The target is interleukin-18-binding protein from alligator, possibly a single domain of it.

Target sequence: MCSPGADPRSAGAWLPLVLLCGCVQLCRTDASSKLLPEIIYPLKPLPRPALGANFSVSCEAKSAFRDMTIMYWLANLSFVEKLYPNGAVQEGAVRKEPTGTGVVMQRELRFKAFSNKDLNTHFMCVVKNPAGVATTTLQWQPETAAGTEGPVQDSLHS

Starting minibinder sequence: MSPEEKAEIRRQLDFLIDLAELLSSPSNPNVHVYRLVAPSPEEELKKILKSFAKILREHGVEVEEGEGSVRFEFDGNEYILIV

Predicted structure:
Amino acid sequence: MCSPGADPRSAGAWLPLVLLCGCVQLCRTDASSKLLPEIIYPLKPLPRPALGANFSVSCEAKSAFRDMTIMYWLANLSFVEKLYPNGAVQEGAVRKEPTGTGVVMQRELRFKAFSNKDLNTHFMCVVKNPAGVATTTLQWQPETAAGTEGPVQDSLHS
Amino acid sequence: MSPEEKAEIRRQLDFLIDLAELLSSPSNPNVHVYRLVAPSPEEELKKILKSFAKILREHGVEVEEGEGSVRFEFDGNEYILIV
């Protein structure tokens, strides 16, 4: 049986084991990370809706805990229905789709008539499970960056 | 109960406590009463609580389950979780 501890690099002899253990360590670290909730959408600023538009956006997330996962929206760190008691902005129902041992979840945030108040409101999706929490903030693209001078300028038609 | 099972129960209990507010413990400092206050439908919170009660029983913990409530002992403390 080989006893590589006598080699001049015990660290060198351990490097192949570290690579294999690195896979194990990666699995341990990834197992911890894989248990955290993962928000899949929204991750980037969204196109800004027109004022008055009927609009909705869905928070989408994955969790390793099929039953012990909760998802909700906050508006300025309060419940949406508290900031919008008249229902101008509402949450939809939670939808769950089992995926093997886990779940994919979604929950809509619905705007009846998108307004300047909504532009100034901080909307955040929160997803919690026993391993931890994930959040994402709803951000809007600037109107001018959306295409006043992009590749769609008429000059290309000639 | 194995250390792994105890750790798993503790993790799930901590998840529920993080969704809750502590109510006053009126007469016994080892009794912890928590009301779940997460911004989620009450029905969903009740399902989560039932799932936790099932897990506790699967690990040999005696559970008193009521309408929207769970009472049990764990690690020397008594817990009452309420929706």

All structures and binding effects described here are computed predictions, and none has been measured experimentally.

The first step, L16A in the binder's first helix, is expected to reduce affinity sharply relative to the starting design. L16 rests against target M68, and the alanine variant cannot be placed on the target with confidence. A methyl group probably falls short of the methionine and leaves a gap in the hydrophobic packing. The starting sequence remains the working design.

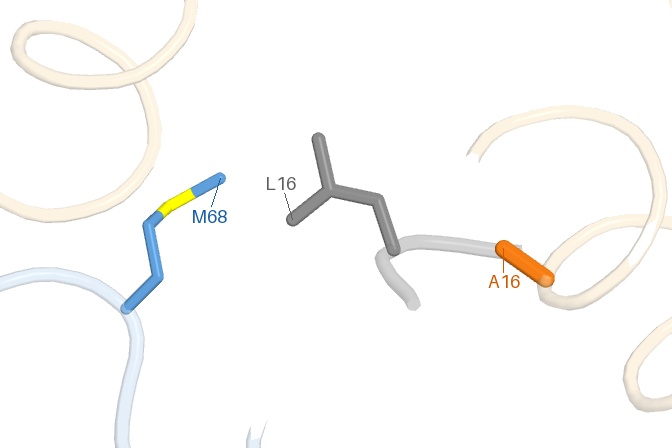
L16A near target M68, with the variant overlaid on the earlier pose; close-ups show the old side chain in gray, the new one in orange and target residues in blue. These views use one predicted model apiece and draw its polar contacts as dashes; the discussion ignores those that don't recur across predictions.

The second step pairs R11E with Q12E in the first helix, and is expected to reduce affinity. Binder R11 lies against target P130 and binder Q12 against target M68, whereas the variant has no reliable bound structure. Carboxylates may be poorly suited to these nonpolar neighbors, although the effects of the two edits cannot be separated. Neither is kept.

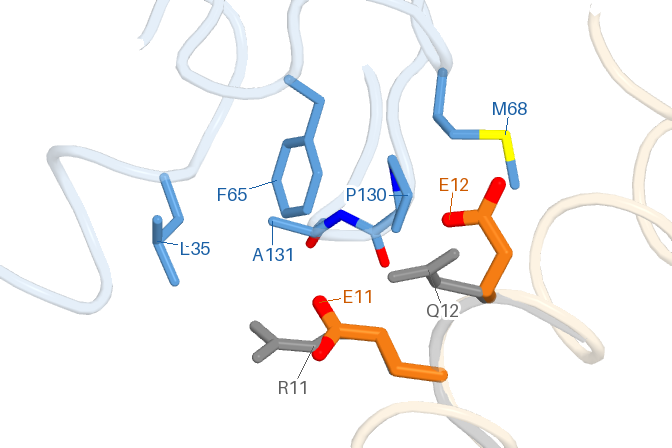
R11E and Q12E overlaid on the earlier pose, with target L35, F65, M68, P130 and A131.

P41W, in a binder loop, is expected to leave affinity about the same. The proline only grazes target R107, while the tryptophan lies against target I70, Y72 and F79 and hydrogen-bonds to target E91. Binder S40 also gains a hydrogen bond to target E81, and binder L45 reaches target I70. However, binder P39 loses target Y72 and F79, and S40 loses its hold on I70. The large ring appears to trade one set of contacts for another, and the edit is not adopted.

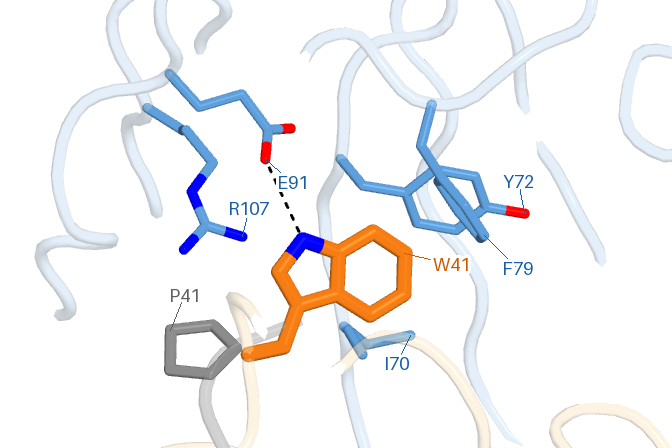
P41W with target I70, Y72, F79, E91 and R107.

Combining L19F in the first helix with S51A in the second is expected to reduce affinity. Beforehand, binder L19 has only marginal contact with target K128, and binder S51 sits against target D67. The variant's position on the target is uncertain. An aromatic ring at 19 could crowd the interface, but this step alone cannot assign the loss to either edit, and the pair is discarded.

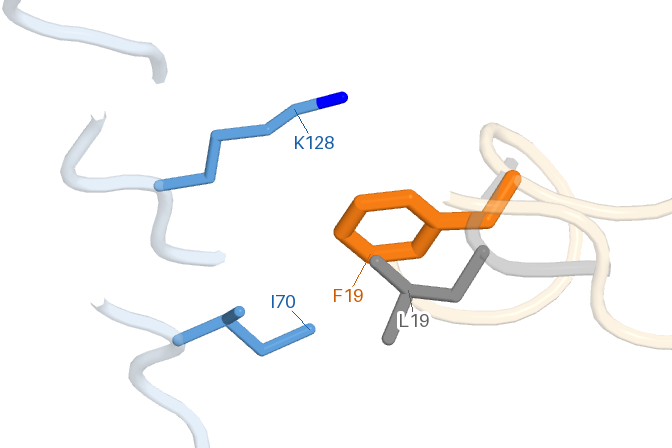
L19F with target I70 and K128.

The loop edit S40I is expected to enhance affinity. The serine contacts target I70, and the isoleucine keeps that contact while extending to target Y72. These target strand residues offer an aliphatic and aromatic surface, which a branched hydrocarbon probably covers better than a small polar side chain does. S40I enters the working design.

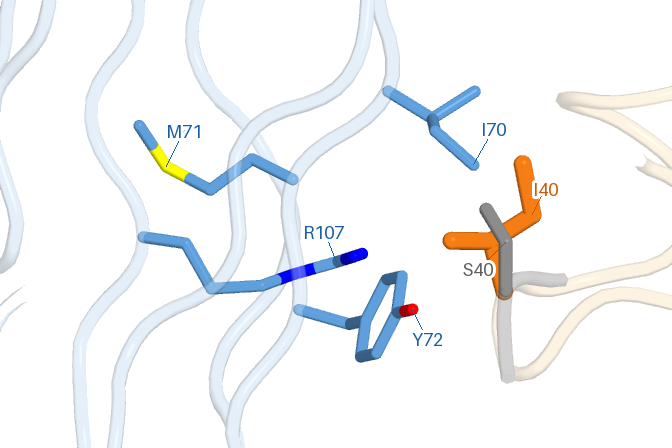
S40I with target I70, M71, Y72 and R107.

With P39I in the loop and S51N in the second helix, affinity is expected to fall steeply. In the working design, binder P39 nestles against target Y72 and F79, and binder S51 meets target D67. No dependable complex emerges for the variant. Proline both restrains a backbone and fits well against aromatic rings, so its removal is a plausible cause, but the larger side chain at 51 could also contribute. Both edits are dropped.

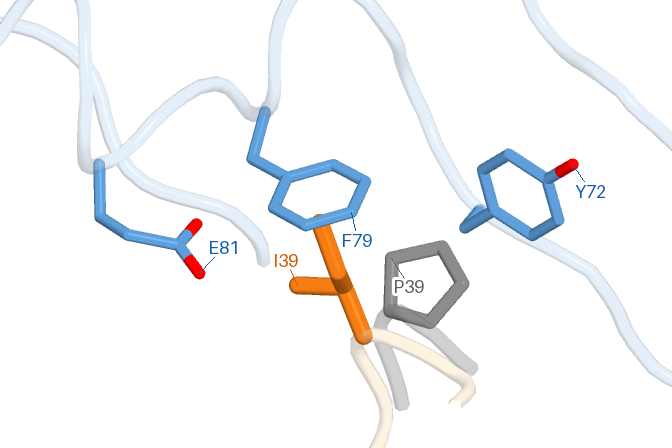
P39I overlaid on the earlier pose, with target Y72, F79 and E81.

The next step, A38I in the same loop, is expected to reduce affinity greatly. Binder A38 just brushes target I70, and the isoleucine variant has no well-defined placement. Although a larger hydrophobic group might seem a good match for I70, the result suggests that the loop cannot accommodate it here. Alanine stays.

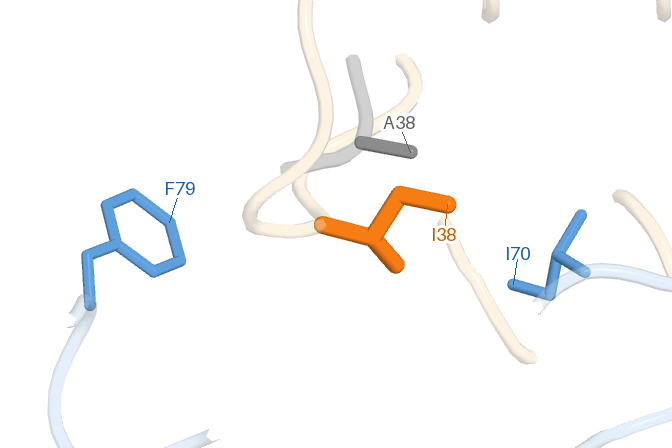
A38I with target I70 and F79.

For A38L, a large reduction in affinity is expected. The alanine's light contact with target I70 again gives way to an uncertain binding arrangement. Leucine branches farther from the backbone than isoleucine does, so branching next to the backbone is unlikely to be the whole problem. The working design is unchanged.

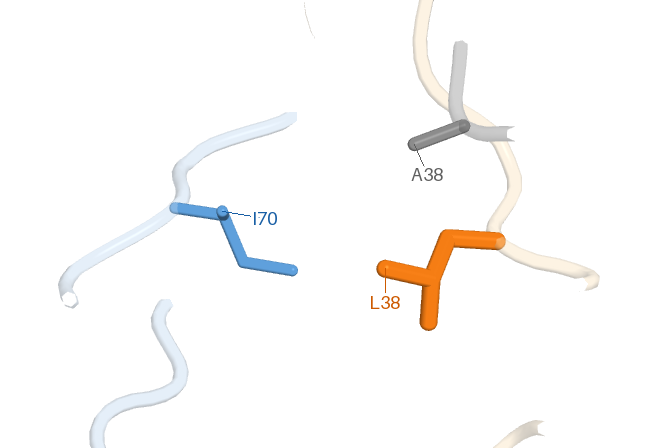
A38L with target I70.

A38V is expected to reduce affinity severely. Valine adds just two methyl groups to the alanine at the edge of target I70, yet the bound structure cannot be modelled with confidence. Even modest added bulk appears to be poorly tolerated, and the edit is set aside.

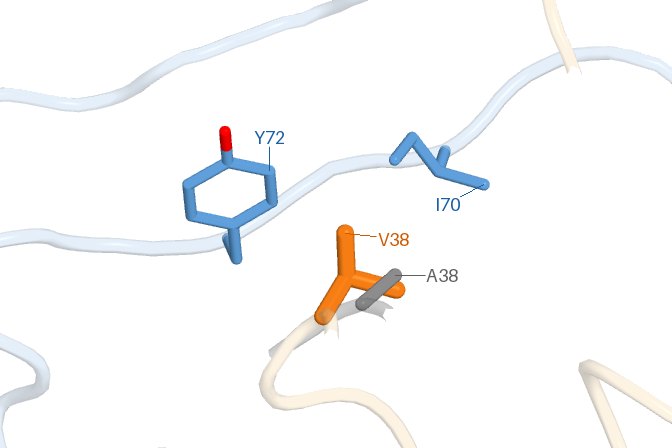
A38V with target I70 and Y72.

R11Q, in the first helix, is expected to enhance affinity substantially. Both arginine and glutamine lie against target P130, so the contacts do not explain the gain. One possibility is that a neutral side chain is easier to shelter from water beside the proline than a charged one. That reading also fits the earlier loss with R11E, though that edit was accompanied by Q12E. R11Q is carried forward.

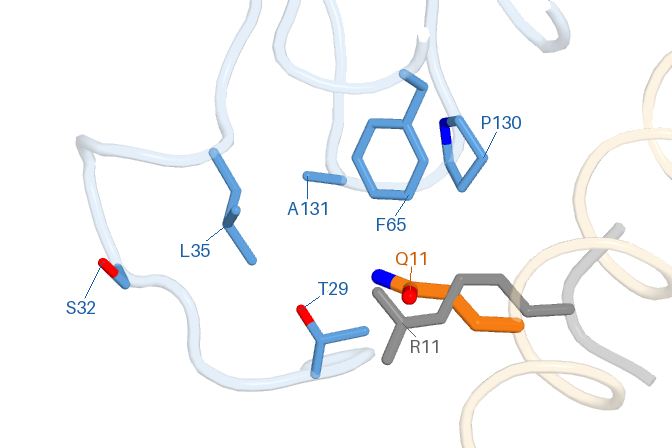
R11Q with target T29, S32, L35, F65, P130 and A131.

Together, I9V in the first helix and S51A in the second are expected to enhance affinity. Binder position 9 has no persistent target contact with either side chain, and A51 sits against target D67 as the serine did. Elsewhere, binder Q12 gains contact with target P130. Alanine may stabilize the second helix, or valine may subtly adjust the first, but neither can be credited separately. The result does suggest that L19F was the more likely liability in its earlier pairing with S51A. I9V and S51A both join the working design.

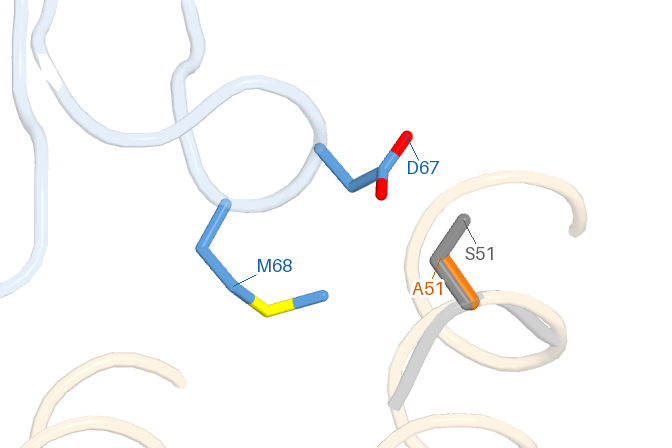
S51A with target D67 and M68, with the previous binder overlaid on the new pose.

Little change in affinity is expected from P3E with Q12V, both in the first helix. Binder position 3 stays clear of the target. Where binder Q12 touches target M68 and P130, the valine keeps only M68, and binder F52 also loses its contact with M68. A more hydrophobic side chain beside the methionine may compensate for these losses, but the pair offers no clear advantage and is not retained.

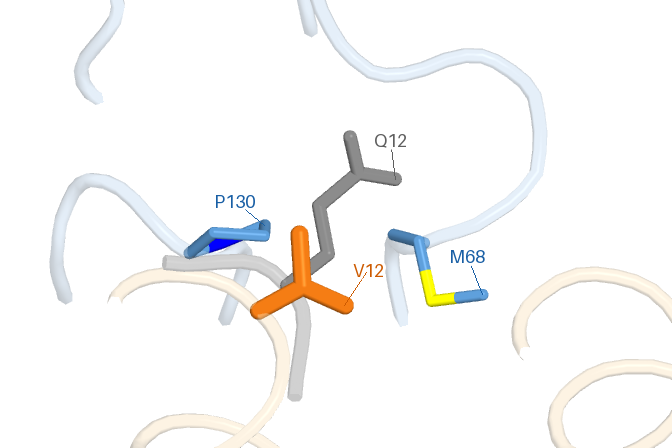
Q12V with target M68 and P130.

A38S, back in the loop, is expected to reduce affinity, though less than the larger replacements at this position. Serine skims target I70 just as alanine does, so the contacts give no explanation. Its hydroxyl adds a little size and some polarity, either of which might be unfavorable in a snug, nonpolar setting. The working design keeps A38.

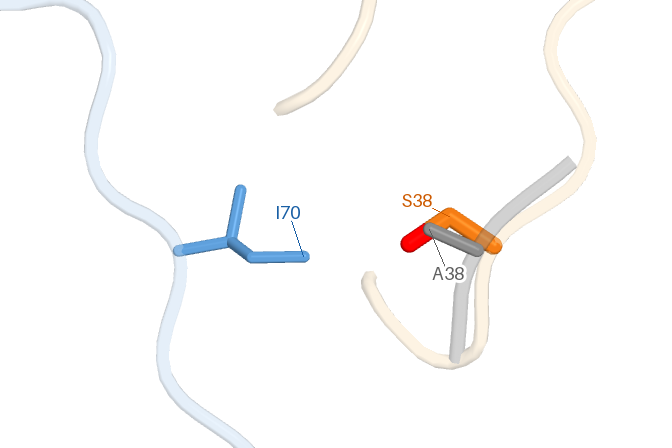
A38S with target I70.

The step combining the loop edits P26T and A38V is expected to reduce affinity markedly. Binder position 26 makes no lasting target contact before or after. V38 presses against target I70 more fully than alanine does, and binder D18 forms a salt bridge with target K128, but the salt bridge between binder E44 and target R107 is lost. The earlier result for A38V makes the valine the likelier cause. Neither edit is kept.

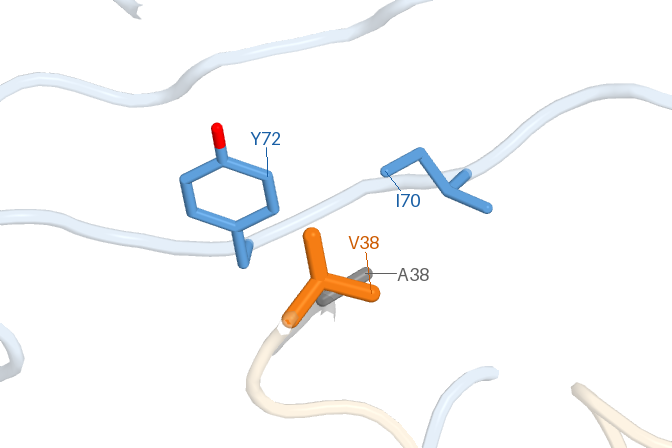
A38V with target I70 and Y72, with the previous binder overlaid on the new pose.

When A38V is paired with H59N in the second helix, a large drop in affinity is expected. V38 again turns a glancing contact with target I70 into a firmer one, while neither histidine nor asparagine at binder position 59 steadily engages the target. The contacts do not account for the loss, and the pair is discarded.

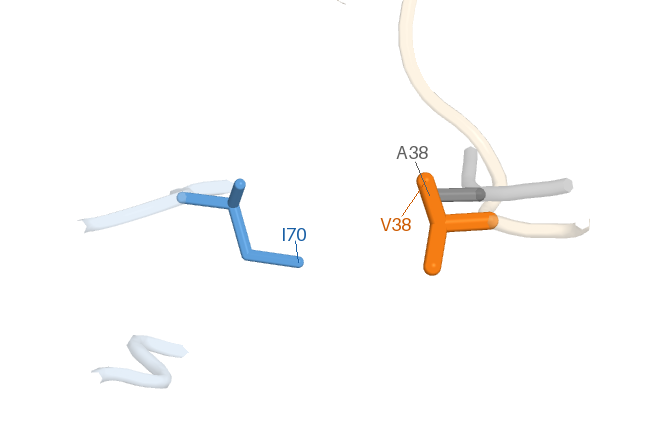
A38V with target I70.

F15L, in the first helix, is expected to reduce affinity strongly. Binder F15 spans target M68, K128, N129 and P130, and with leucine the binder has no trustworthy placement. Leucine preserves hydrophobicity but lacks the broad, flat ring, which probably allows phenylalanine to lie against the methionine, the proline and the lysine's aliphatic stem at once. F15 is retained.

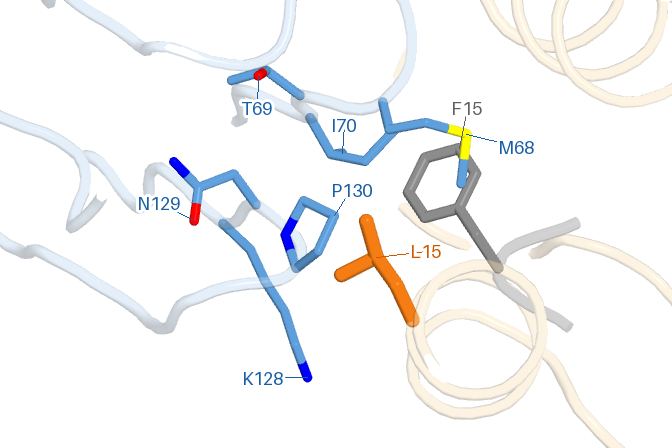
F15L with target M68, T69, I70, K128, N129 and P130.

Applied alone to the current working design, A38V is expected to reduce affinity by a wide margin. In place of the alanine's faint contact with target I70, the valine meets both I70 and Y72, and binder D18 gains a salt bridge with target K128. These added contacts do not explain the outcome, which may instead reflect strain in the loop. The valine is thus sufficient to produce a loss like those seen with P26T and H59N, and it is not adopted.

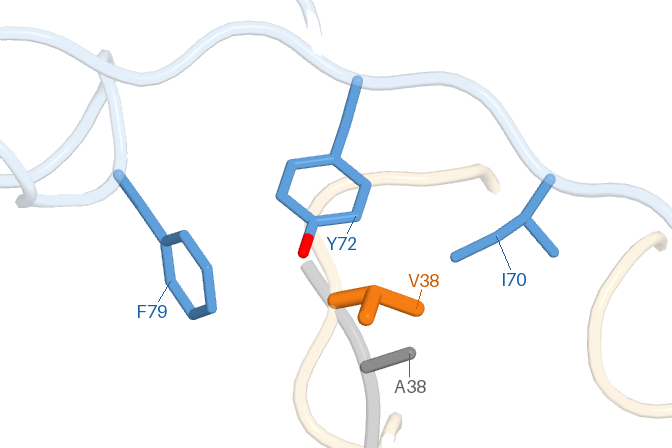
A38V with target I70, Y72 and F79.

P3E on its own is expected to have no appreciable effect on affinity. Neither proline nor glutamate at this position, near the start of the first helix, makes steady contact with the target. This suggests that Q12V was also close to neutral in the earlier pair. The working design stays as it is.

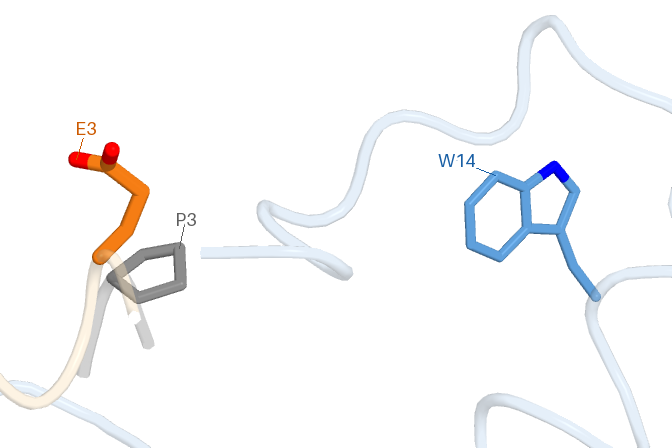
P3E with target W14.

The best design overall carries I9V, R11Q, S40I and S51A. It is expected to bind much more tightly than the starting design, and its interface is modelled with confidence.

Final sequence: MSPEEKAEVRQQLDFLIDLAELLSSPSNPNVHVYRLVAPIPEEELKKILKAFAKILREHGVEVEEGEGSVRFEFDGNEYILIV

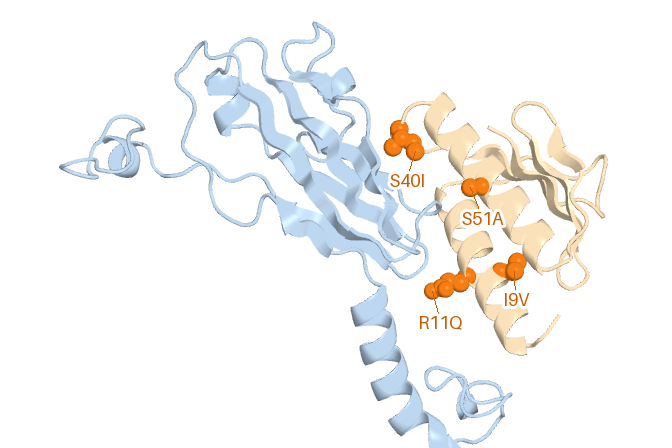
The final complex, with the target in pale blue, the binder in pale orange and the side chains that differ from the start as orange spheres.

The predictions favor a binder that covers the target's nonpolar surface around M68 and P130. Binder F15 and L16 appear central, with an aromatic ring preferred to leucine at 15 and leucine preferred to alanine at 16. Binder Q12, I48 and F52 also surround target M68, although valine seems tolerated at 12. Beside target P130, neutral glutamine at binder position 11 gives the largest predicted gain. A small residue appears to suit position 51 next to target D67, though alanine was favored only together with I9V.

At target I70, Y72 and F79, the predictions favor a binder loop with alanine at 38, proline at 39 and a branched hydrophobic residue at 40, with the evidence for proline coming from a paired edit. Binder L19 also meets target I70, and binder E44 lies against target V94 while forming a salt bridge with target R107. The clearest things to avoid are shrinking binder residues 15 or 16 and enlarging residue 38, even when that adds contacts. Paired edits also argue, less firmly, against glutamates at 11 and 12, phenylalanine at 19 and asparagine at 51.